The target is a universal stress protein from Halostella, or possibly one domain of it. The binding site combines an exposed strand edge, a proline-rich loop and neighboring helices.

Target sequence: MLYLVGTDSVHTSADICDYLESRLDGDDVVGIAVVESGGGTAERDRREALNVLRVRLSAVATVGTAVRNGTVAEELREAIAERDADELVVCSRRGGPGANLGPGGSVGDLIADPPLPVTVVPRSP

Starting sequence of the 83-residue minibinder: NNGHEVKVYLYETKTIRAYLVLLSFDPETEIFRAFIVVETEDKNGVWHPKEYPKKHDVPLQSVLDGIDSDEVMDELREILGLN

This is the structural model for those sequences.
Amino acid sequence: MLYLVGTDSVHTSADICDYLESRLDGDDVVGIAVVESGGGTAERDRREALNVLRVRLSAVATVGTAVRNGTVAEELREAIAERDADELVVCSRRGGPGANLGPGGSVGDLIADPPLPVTVVPRSP
Amino acid sequence: NNGHEVKVYLYETKTIRAYLVLLSFDPETEIFRAFIVVETEDKNGVWHPKEYPKKHDVPLQSVLDGIDSDEVMDELREILGLN
Repeated sequence: MLYLVGTDSVHTSADICDYLESRLDGDDVVGIAVVESGGGTAERDRREALNVLRVRLSAVATVGTAVRNGTVAEELREAIAERDADELVVCSRRGGPGANLGPGGSVGDLIADPPLPVTVVPRSP
Repeated sequence: NNGHEVKVYLYETKTIRAYLVLLSFDPETEIFRAFIVVETEDKNGVWHPKEYPKKHDVPLQSVLDGIDSDEVMDELREILGLN
């Protein structure tokens, strides 16, 4: 199977790896991190997030990663289609009422009208 | 939705996996109907799902923020015997 993983941080990547490490057995993983705005700091943070996937999952999967630029939901939809992914794996965001998940709840659209099977993993404190 | 399954994981141990399966979404209220599934691993390493028929109303924002609904979590604790 090809799992497409959406991540934005080292924490998100770690929580997703906690889920995937025991479930993968030679599967393919593609990690996608999206830069919506910001300069080199945002891109560096995204690359660090993706590196967690490479380090933790390469023993149980073939791992590719890419940084994309744009709106999170649009770039994830495009990557899903381009890679012909079998499943999307994302993490719930920071806890607490009123937390936003990006412009206009765009990741929410992927959950409300999913183009493929979606797994949402819990976020650790 | 287009029939693809969405699973929202709630609780996991080495032998237990509990999640919501999202059924339907009302775009006006932004609420899902959902139900709990608990999978348990047997002695042979085989996972067995059990679906719990009680339906829950789960806001999209709760899925995005992390499920902390008293209703859902209380039902899960009762199912698992963790009271």

The structures and outcomes that follow come from computation, and none has been measured in the laboratory.

The binder's first strand pairs with the backbone of target Val118 and Val120, while binder His4 lies against the target's Pro114–Pro117 loop. Binder Phe25, Phe32, Leu60, Val63 and Leu64 cover the target helix bearing Gly108, Ile111 and Ala112. Each trial makes replacements in the running best, initially this design, and is compared with it.

In trial 1, Val63Leu + Asp65Asn + Gly66Ala is predicted to diminish binding. Leu63 still meets target Ile111, but positions 65 and 66 lose their faint contact with the loop around target Ser92. The pose shifts, and binder Leu64 loses its backbone hydrogen bond to target Arg93. Replacing a flexible glycine may disturb this end of the binder helix.

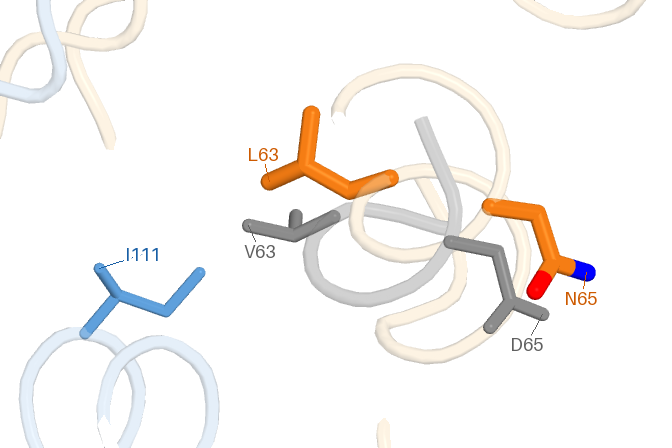
Asp65Asn and Val63Leu near target Ile111, with the old binder laid onto the new pose, old side chains gray, new ones orange and target residues blue. Only one of the repeated predictions is pictured each time, with dashes for its possible hydrogen bonds; only those that persist from model to model count as bonds in the text.

With Lys7Asp + Leu22Glu + Phe25Leu in trial 2, predicted affinity falls sharply. The variant cannot be placed reliably on the target, so any explanation is tentative. Aspartate is a poor strand former for the pairing edge, glutamate brings charge near the nonpolar target Ile111, and leucine removes the ring that covered target Ala112.

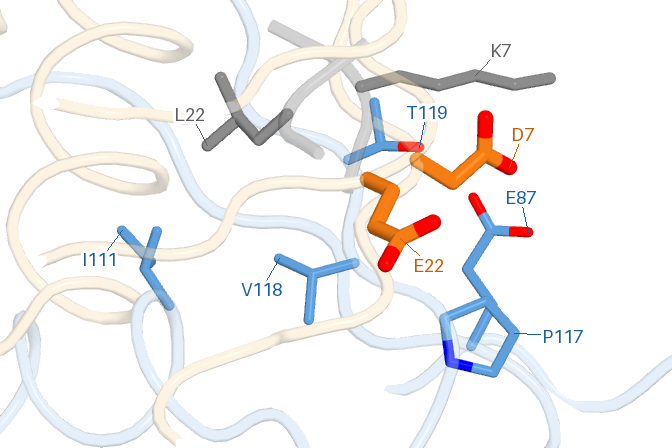
Lys7Asp and Leu22Glu, with the variant laid onto the earlier design's pose, near target Glu87, Ile111 and Pro117–Thr119.

Trial 3, Lys7Ile + Val8Ile + Phe32Val, scores far below the running best. The strand stays paired, and Ile7 even adds contact with target Thr119. Val32, however, no longer reaches target Ile111 and Ala112, and binder Val63 also loses Ile111. The missing ring probably leaves a hole in the hydrophobic patch.

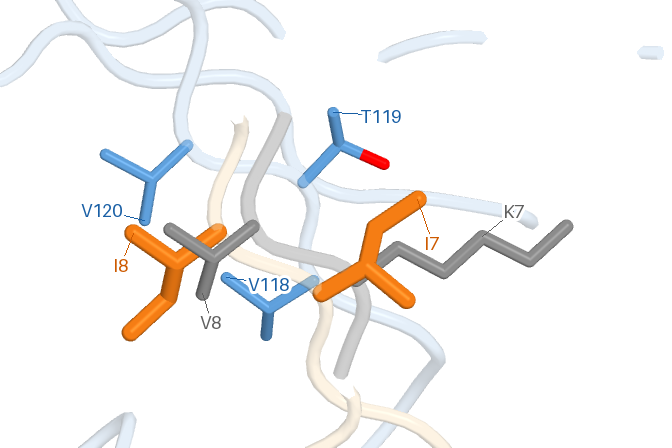
Lys7Ile and Val8Ile beside target Val118, Thr119 and Val120.

His4Lys + Lys7Arg + Leu60Arg, in trial 4, is expected to be a weaker binder. Arg7 preserves the strand pairing, but Lys4 only grazes the target's proline loop and loses histidine's hydrogen bond to Pro115. Arg60 gives up target Ile111. Flexible, charged side chains seem poorly suited to these two nonpolar surfaces.

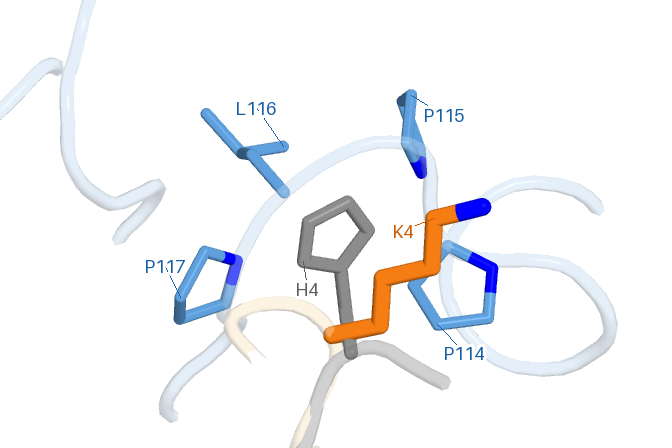
His4Lys at the target loop Pro114–Pro117.

Trial 5, His4Phe + Tyr9Leu, is predicted to boost binding and becomes the running best. Phe4 covers the same target loop without the hydrogen bond, and aromatic faces generally sit well against proline rings. Leu9 keeps target Tyr19 and exchanges Thr119 for Pro122. Nearby, binder Lys7 now rests against target Thr119, and binder Tyr19 hydrogen-bonds to target Arg23. Better nonpolar fit at either replaced position could explain the gain.

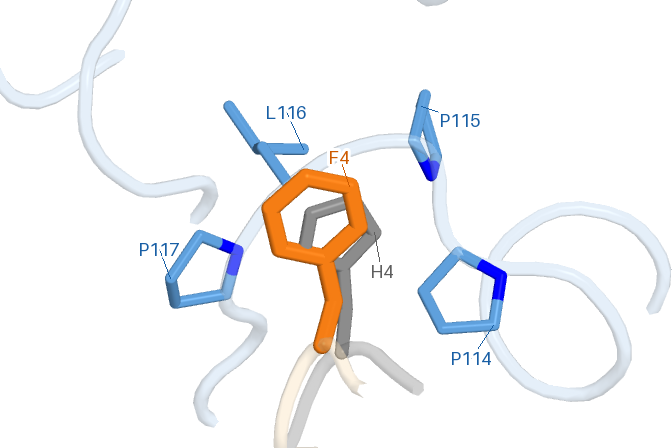
His4Phe at the target loop Pro114–Pro117.

In trial 6, Glu12Lys + Leu64Arg + Asp65Leu comes out behind in the prediction. Binder Glu12 and Asp65 form salt bridges with target Arg23 and Arg93, respectively, in the running best, and both disappear. Arg64 also loses target Val107. Trading acidic residues for basic or nonpolar ones is a likely liability beside these arginines.

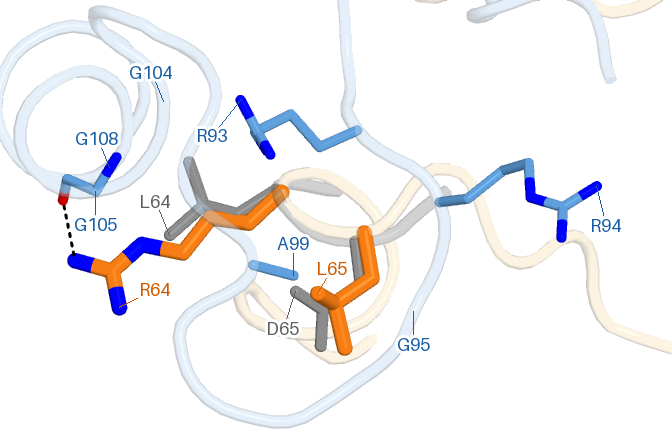
Leu64Arg and Asp65Leu near target Arg93, Arg94 and Gly108.

Predicted affinity falls with Gln61Phe + Leu64Tyr in trial 7. Phe61, like the glutamine, hardly reaches target Arg93. Tyr64 keeps its backbone hydrogen bond but leaves target Val107 and Gly108 for Pro103, suggesting that its ring does not fit where leucine sits.

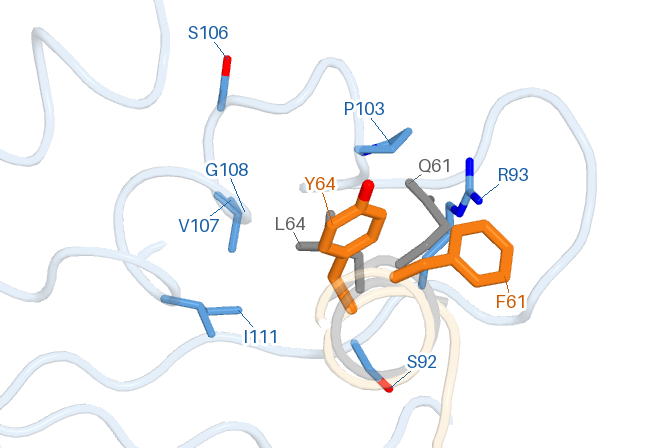
Leu64Tyr and Gln61Phe near target Arg93, Pro103, Val107 and Gly108.

Arg17Thr + Leu64Phe, in trial 8, is expected to be a much weaker binder. Thr17 replaces a like-charge encounter with a hydrogen bond to target Arg23, and Phe64 extends to target Leu101 and Ile111. Both look attractive, yet binder Tyr19 loses target Arg23 and binder Val63 loses target Ile111. The new contacts may displace better ones, though they do not explain the size of the drop.

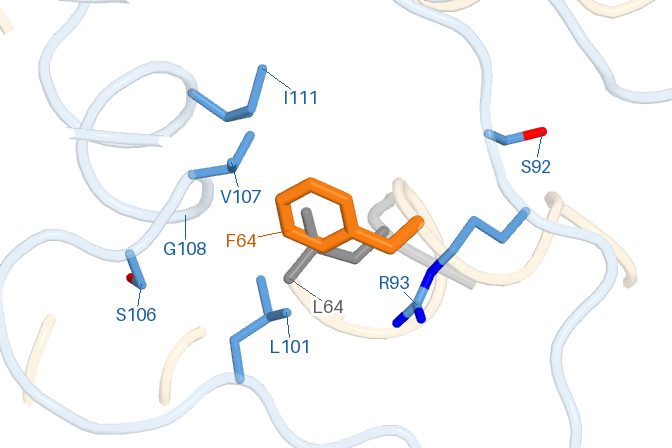
Leu64Phe among target Leu101, Val107, Gly108 and Ile111.

Trial 9, Val8Phe + Val63Ile, scores below the running best. Both larger side chains keep their target partners, Val120 and Ile111, and Phe8 adds Pro122. Meanwhile, binder Glu12 loses its salt bridge to target Arg23, and binder Lys7 comes close to that positive charge. Extra bulk may nudge the strand into a less favorable position.

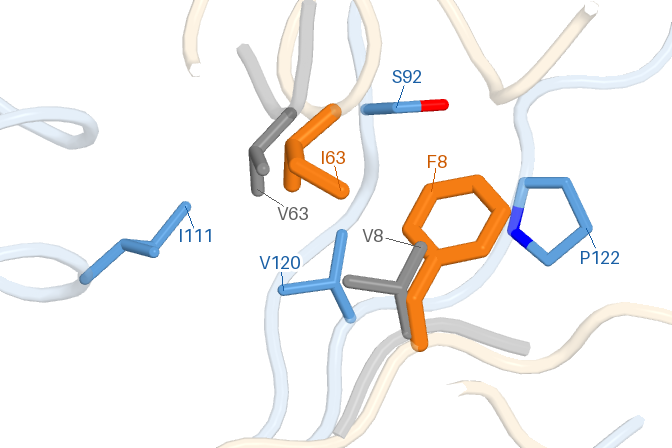
Val63Ile and Val8Phe near target Ile111, Val120 and Pro122.

In trial 10, Val6Phe + Phe25Leu is predicted to diminish binding greatly. Phe6 leaves target Pro114 and reaches Ile111 and Val120, while binder Leu60 loses target Gly108. Leu25 still touches target Ala112. Crowding at position 6 or loss of the ring at 25 could be responsible.

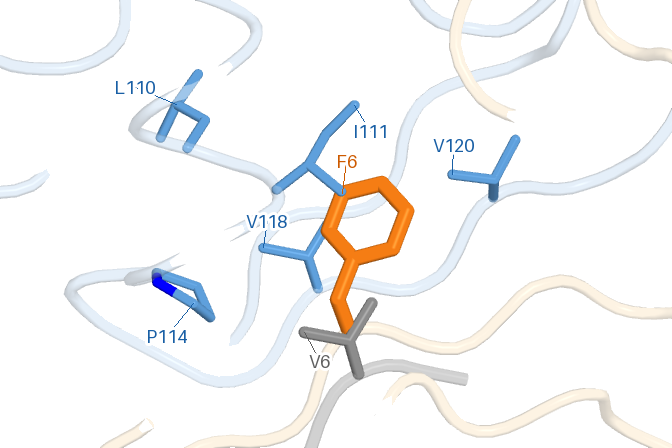
Val6Phe among target Ile111, Pro114, Val118 and Val120.

Phe4Ile + Leu60Asp comes out far behind in the prediction in trial 11. Ile4 touches the same loop residues as phenylalanine, whereas Asp60 loses target Gly108 and Ile111 altogether. The likelier cause is position 60, since a carboxylate gives up water at a cost that a nonpolar surface cannot repay.

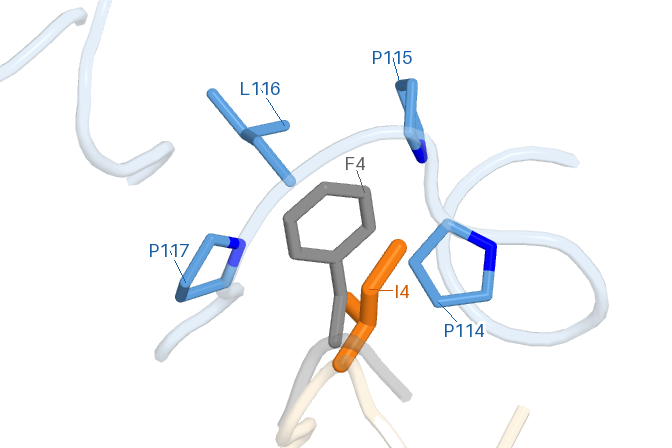
Phe4Ile at the target loop Pro114–Pro117.

Trial 12, Leu60Phe + Val63Leu + Leu64Met, brings a large fall in predicted affinity. Positions 60 and 63 both lose target Ile111, with Phe60 reaching Gly102 and Pro103 instead. Met64 picks up target Ile111 and Leu101 but loses Val107, Gly108 and the backbone bond to Arg93. All the replacements are hydrophobic, so shape appears to matter on this helix face.

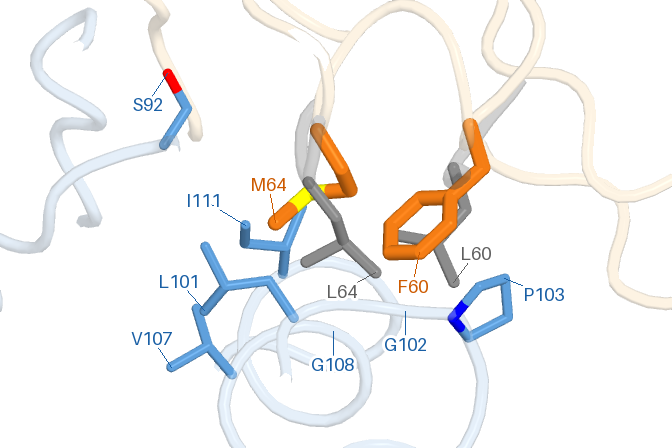
Leu64Met and Leu60Phe near target Leu101–Pro103, Gly108 and Ile111.

Arg17Trp + Gln61Tyr, in trial 13, scores far below the running best. Trp17 lies against target Arg23 without the charge repulsion, but binder Tyr19 loses its hydrogen bond to that arginine, as in trial 8. Tyr61 makes no lasting contact. Binder Arg17 may help organize this region despite its charge, although neither trial isolates it.

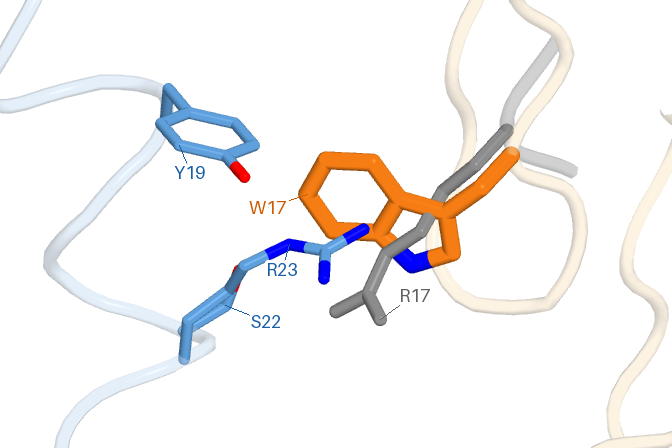
Arg17Trp near target Tyr19, Ser22 and Arg23.

In trial 14, Phe4His + Leu9Tyr + Trp47Phe is expected to be a weaker binder. His4 regains the bond to target Pro115 but misses Pro117, and Tyr9 trades target Pro122 for Thr119 and Arg23. Binder Lys7 and Tyr19 lose the contacts gained in trial 5. Because position 47 lies outside the interface, the result supports the Phe4 and Leu9 pair, without separating them.

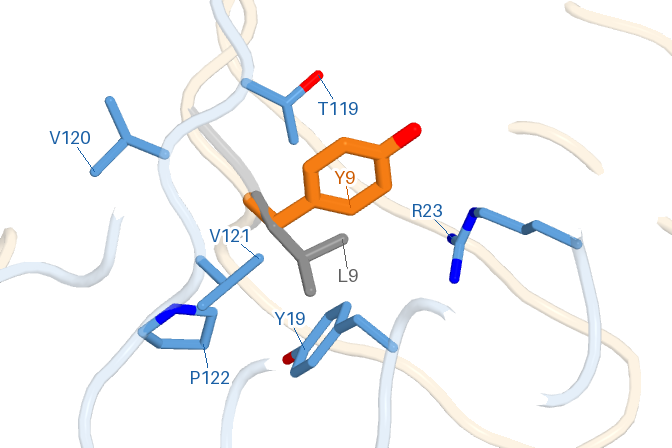
Leu9Tyr near target Tyr19, Arg23, Thr119 and Pro122.

With Glu5Arg + Leu22Met + Phe25Tyr in trial 15, predicted affinity rises, and all three replacements enter the running best. Arg5 keeps the backbone bond to target Val118, Tyr25 still covers target Ala112, and Met22 has no lasting target contact. Elsewhere, binder Val6 gains target Ile111, binder Tyr19 meets and hydrogen-bonds to target Tyr19, and binder Phe4 loses target Pro114. The benefit may be an indirect adjustment of fit, and no single replacement can claim it.

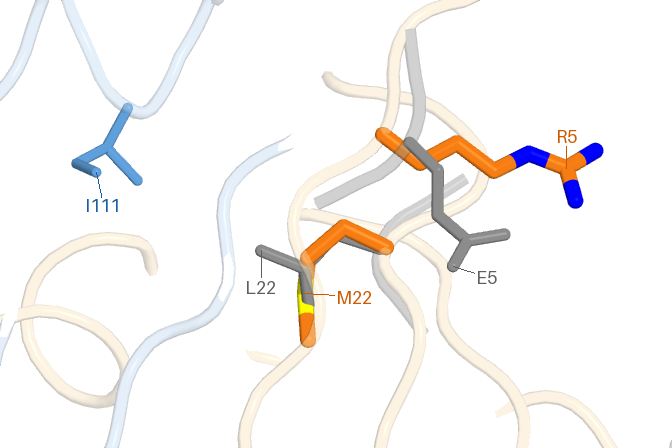
Glu5Arg and Leu22Met, shown with target Ile111.

Leu9Tyr + Glu39Asp, in trial 16, comes out far behind in the prediction. Tyr9 again exchanges target Pro122 for Thr119, binder Lys7 loses target Thr119, and the hydrogen bond between binder Tyr19 and target Tyr19 disappears. Asp39 loses only a marginal contact with target Arg23. Together with trial 14, this suggests that leucine leaves its neighbors better placed than tyrosine does.

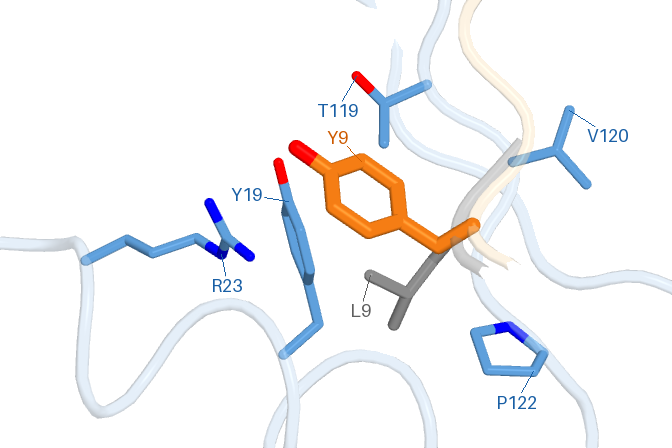
Leu9Tyr near target Tyr19, Arg23, Thr119, Val120 and Pro122.

The best design overall comes from trial 15 and carries His4Phe + Glu5Arg + Tyr9Leu + Leu22Met + Phe25Tyr. It is expected to be a much stronger binder than the starting design, and its interface is modelled with confidence.

Final sequence: NNGFRVKVLLYETKTIRAYLVMLSYDPETEIFRAFIVVETEDKNGVWHPKEYPKKHDVPLQSVLDGIDSDEVMDELREILGLN

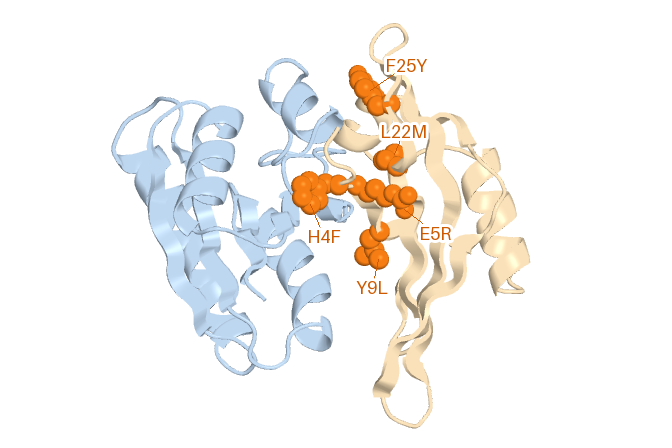
The whole final complex, with the target pale blue, the binder pale orange and side chains that differ from the start as orange spheres.

Against this target, the predictions favor a binder strand that pairs with target Val118 and Val120, keeping compact valines at binder positions 6 and 8. At its ends, they favor Phe4 against the target's proline loop and Leu9 between target Tyr19 and Pro122. Around target Ile111 and Ala112, they favor aromatic rings at binder positions 25 and 32, with aliphatic Leu60, Val63 and Leu64 on the helix. At the polar margins, they favor keeping binder Arg17 and Tyr19 near target Arg23, and Asp65 beside the target's Arg93 loop.

Designs fare worse in the predictions when they put charge on the nonpolar patches, shrink the rings at 25 or 32, or enlarge the fitted aliphatic side chains, even when doing so adds contacts. Since every trial combines replacements, these preferences are inferences from recurring patterns.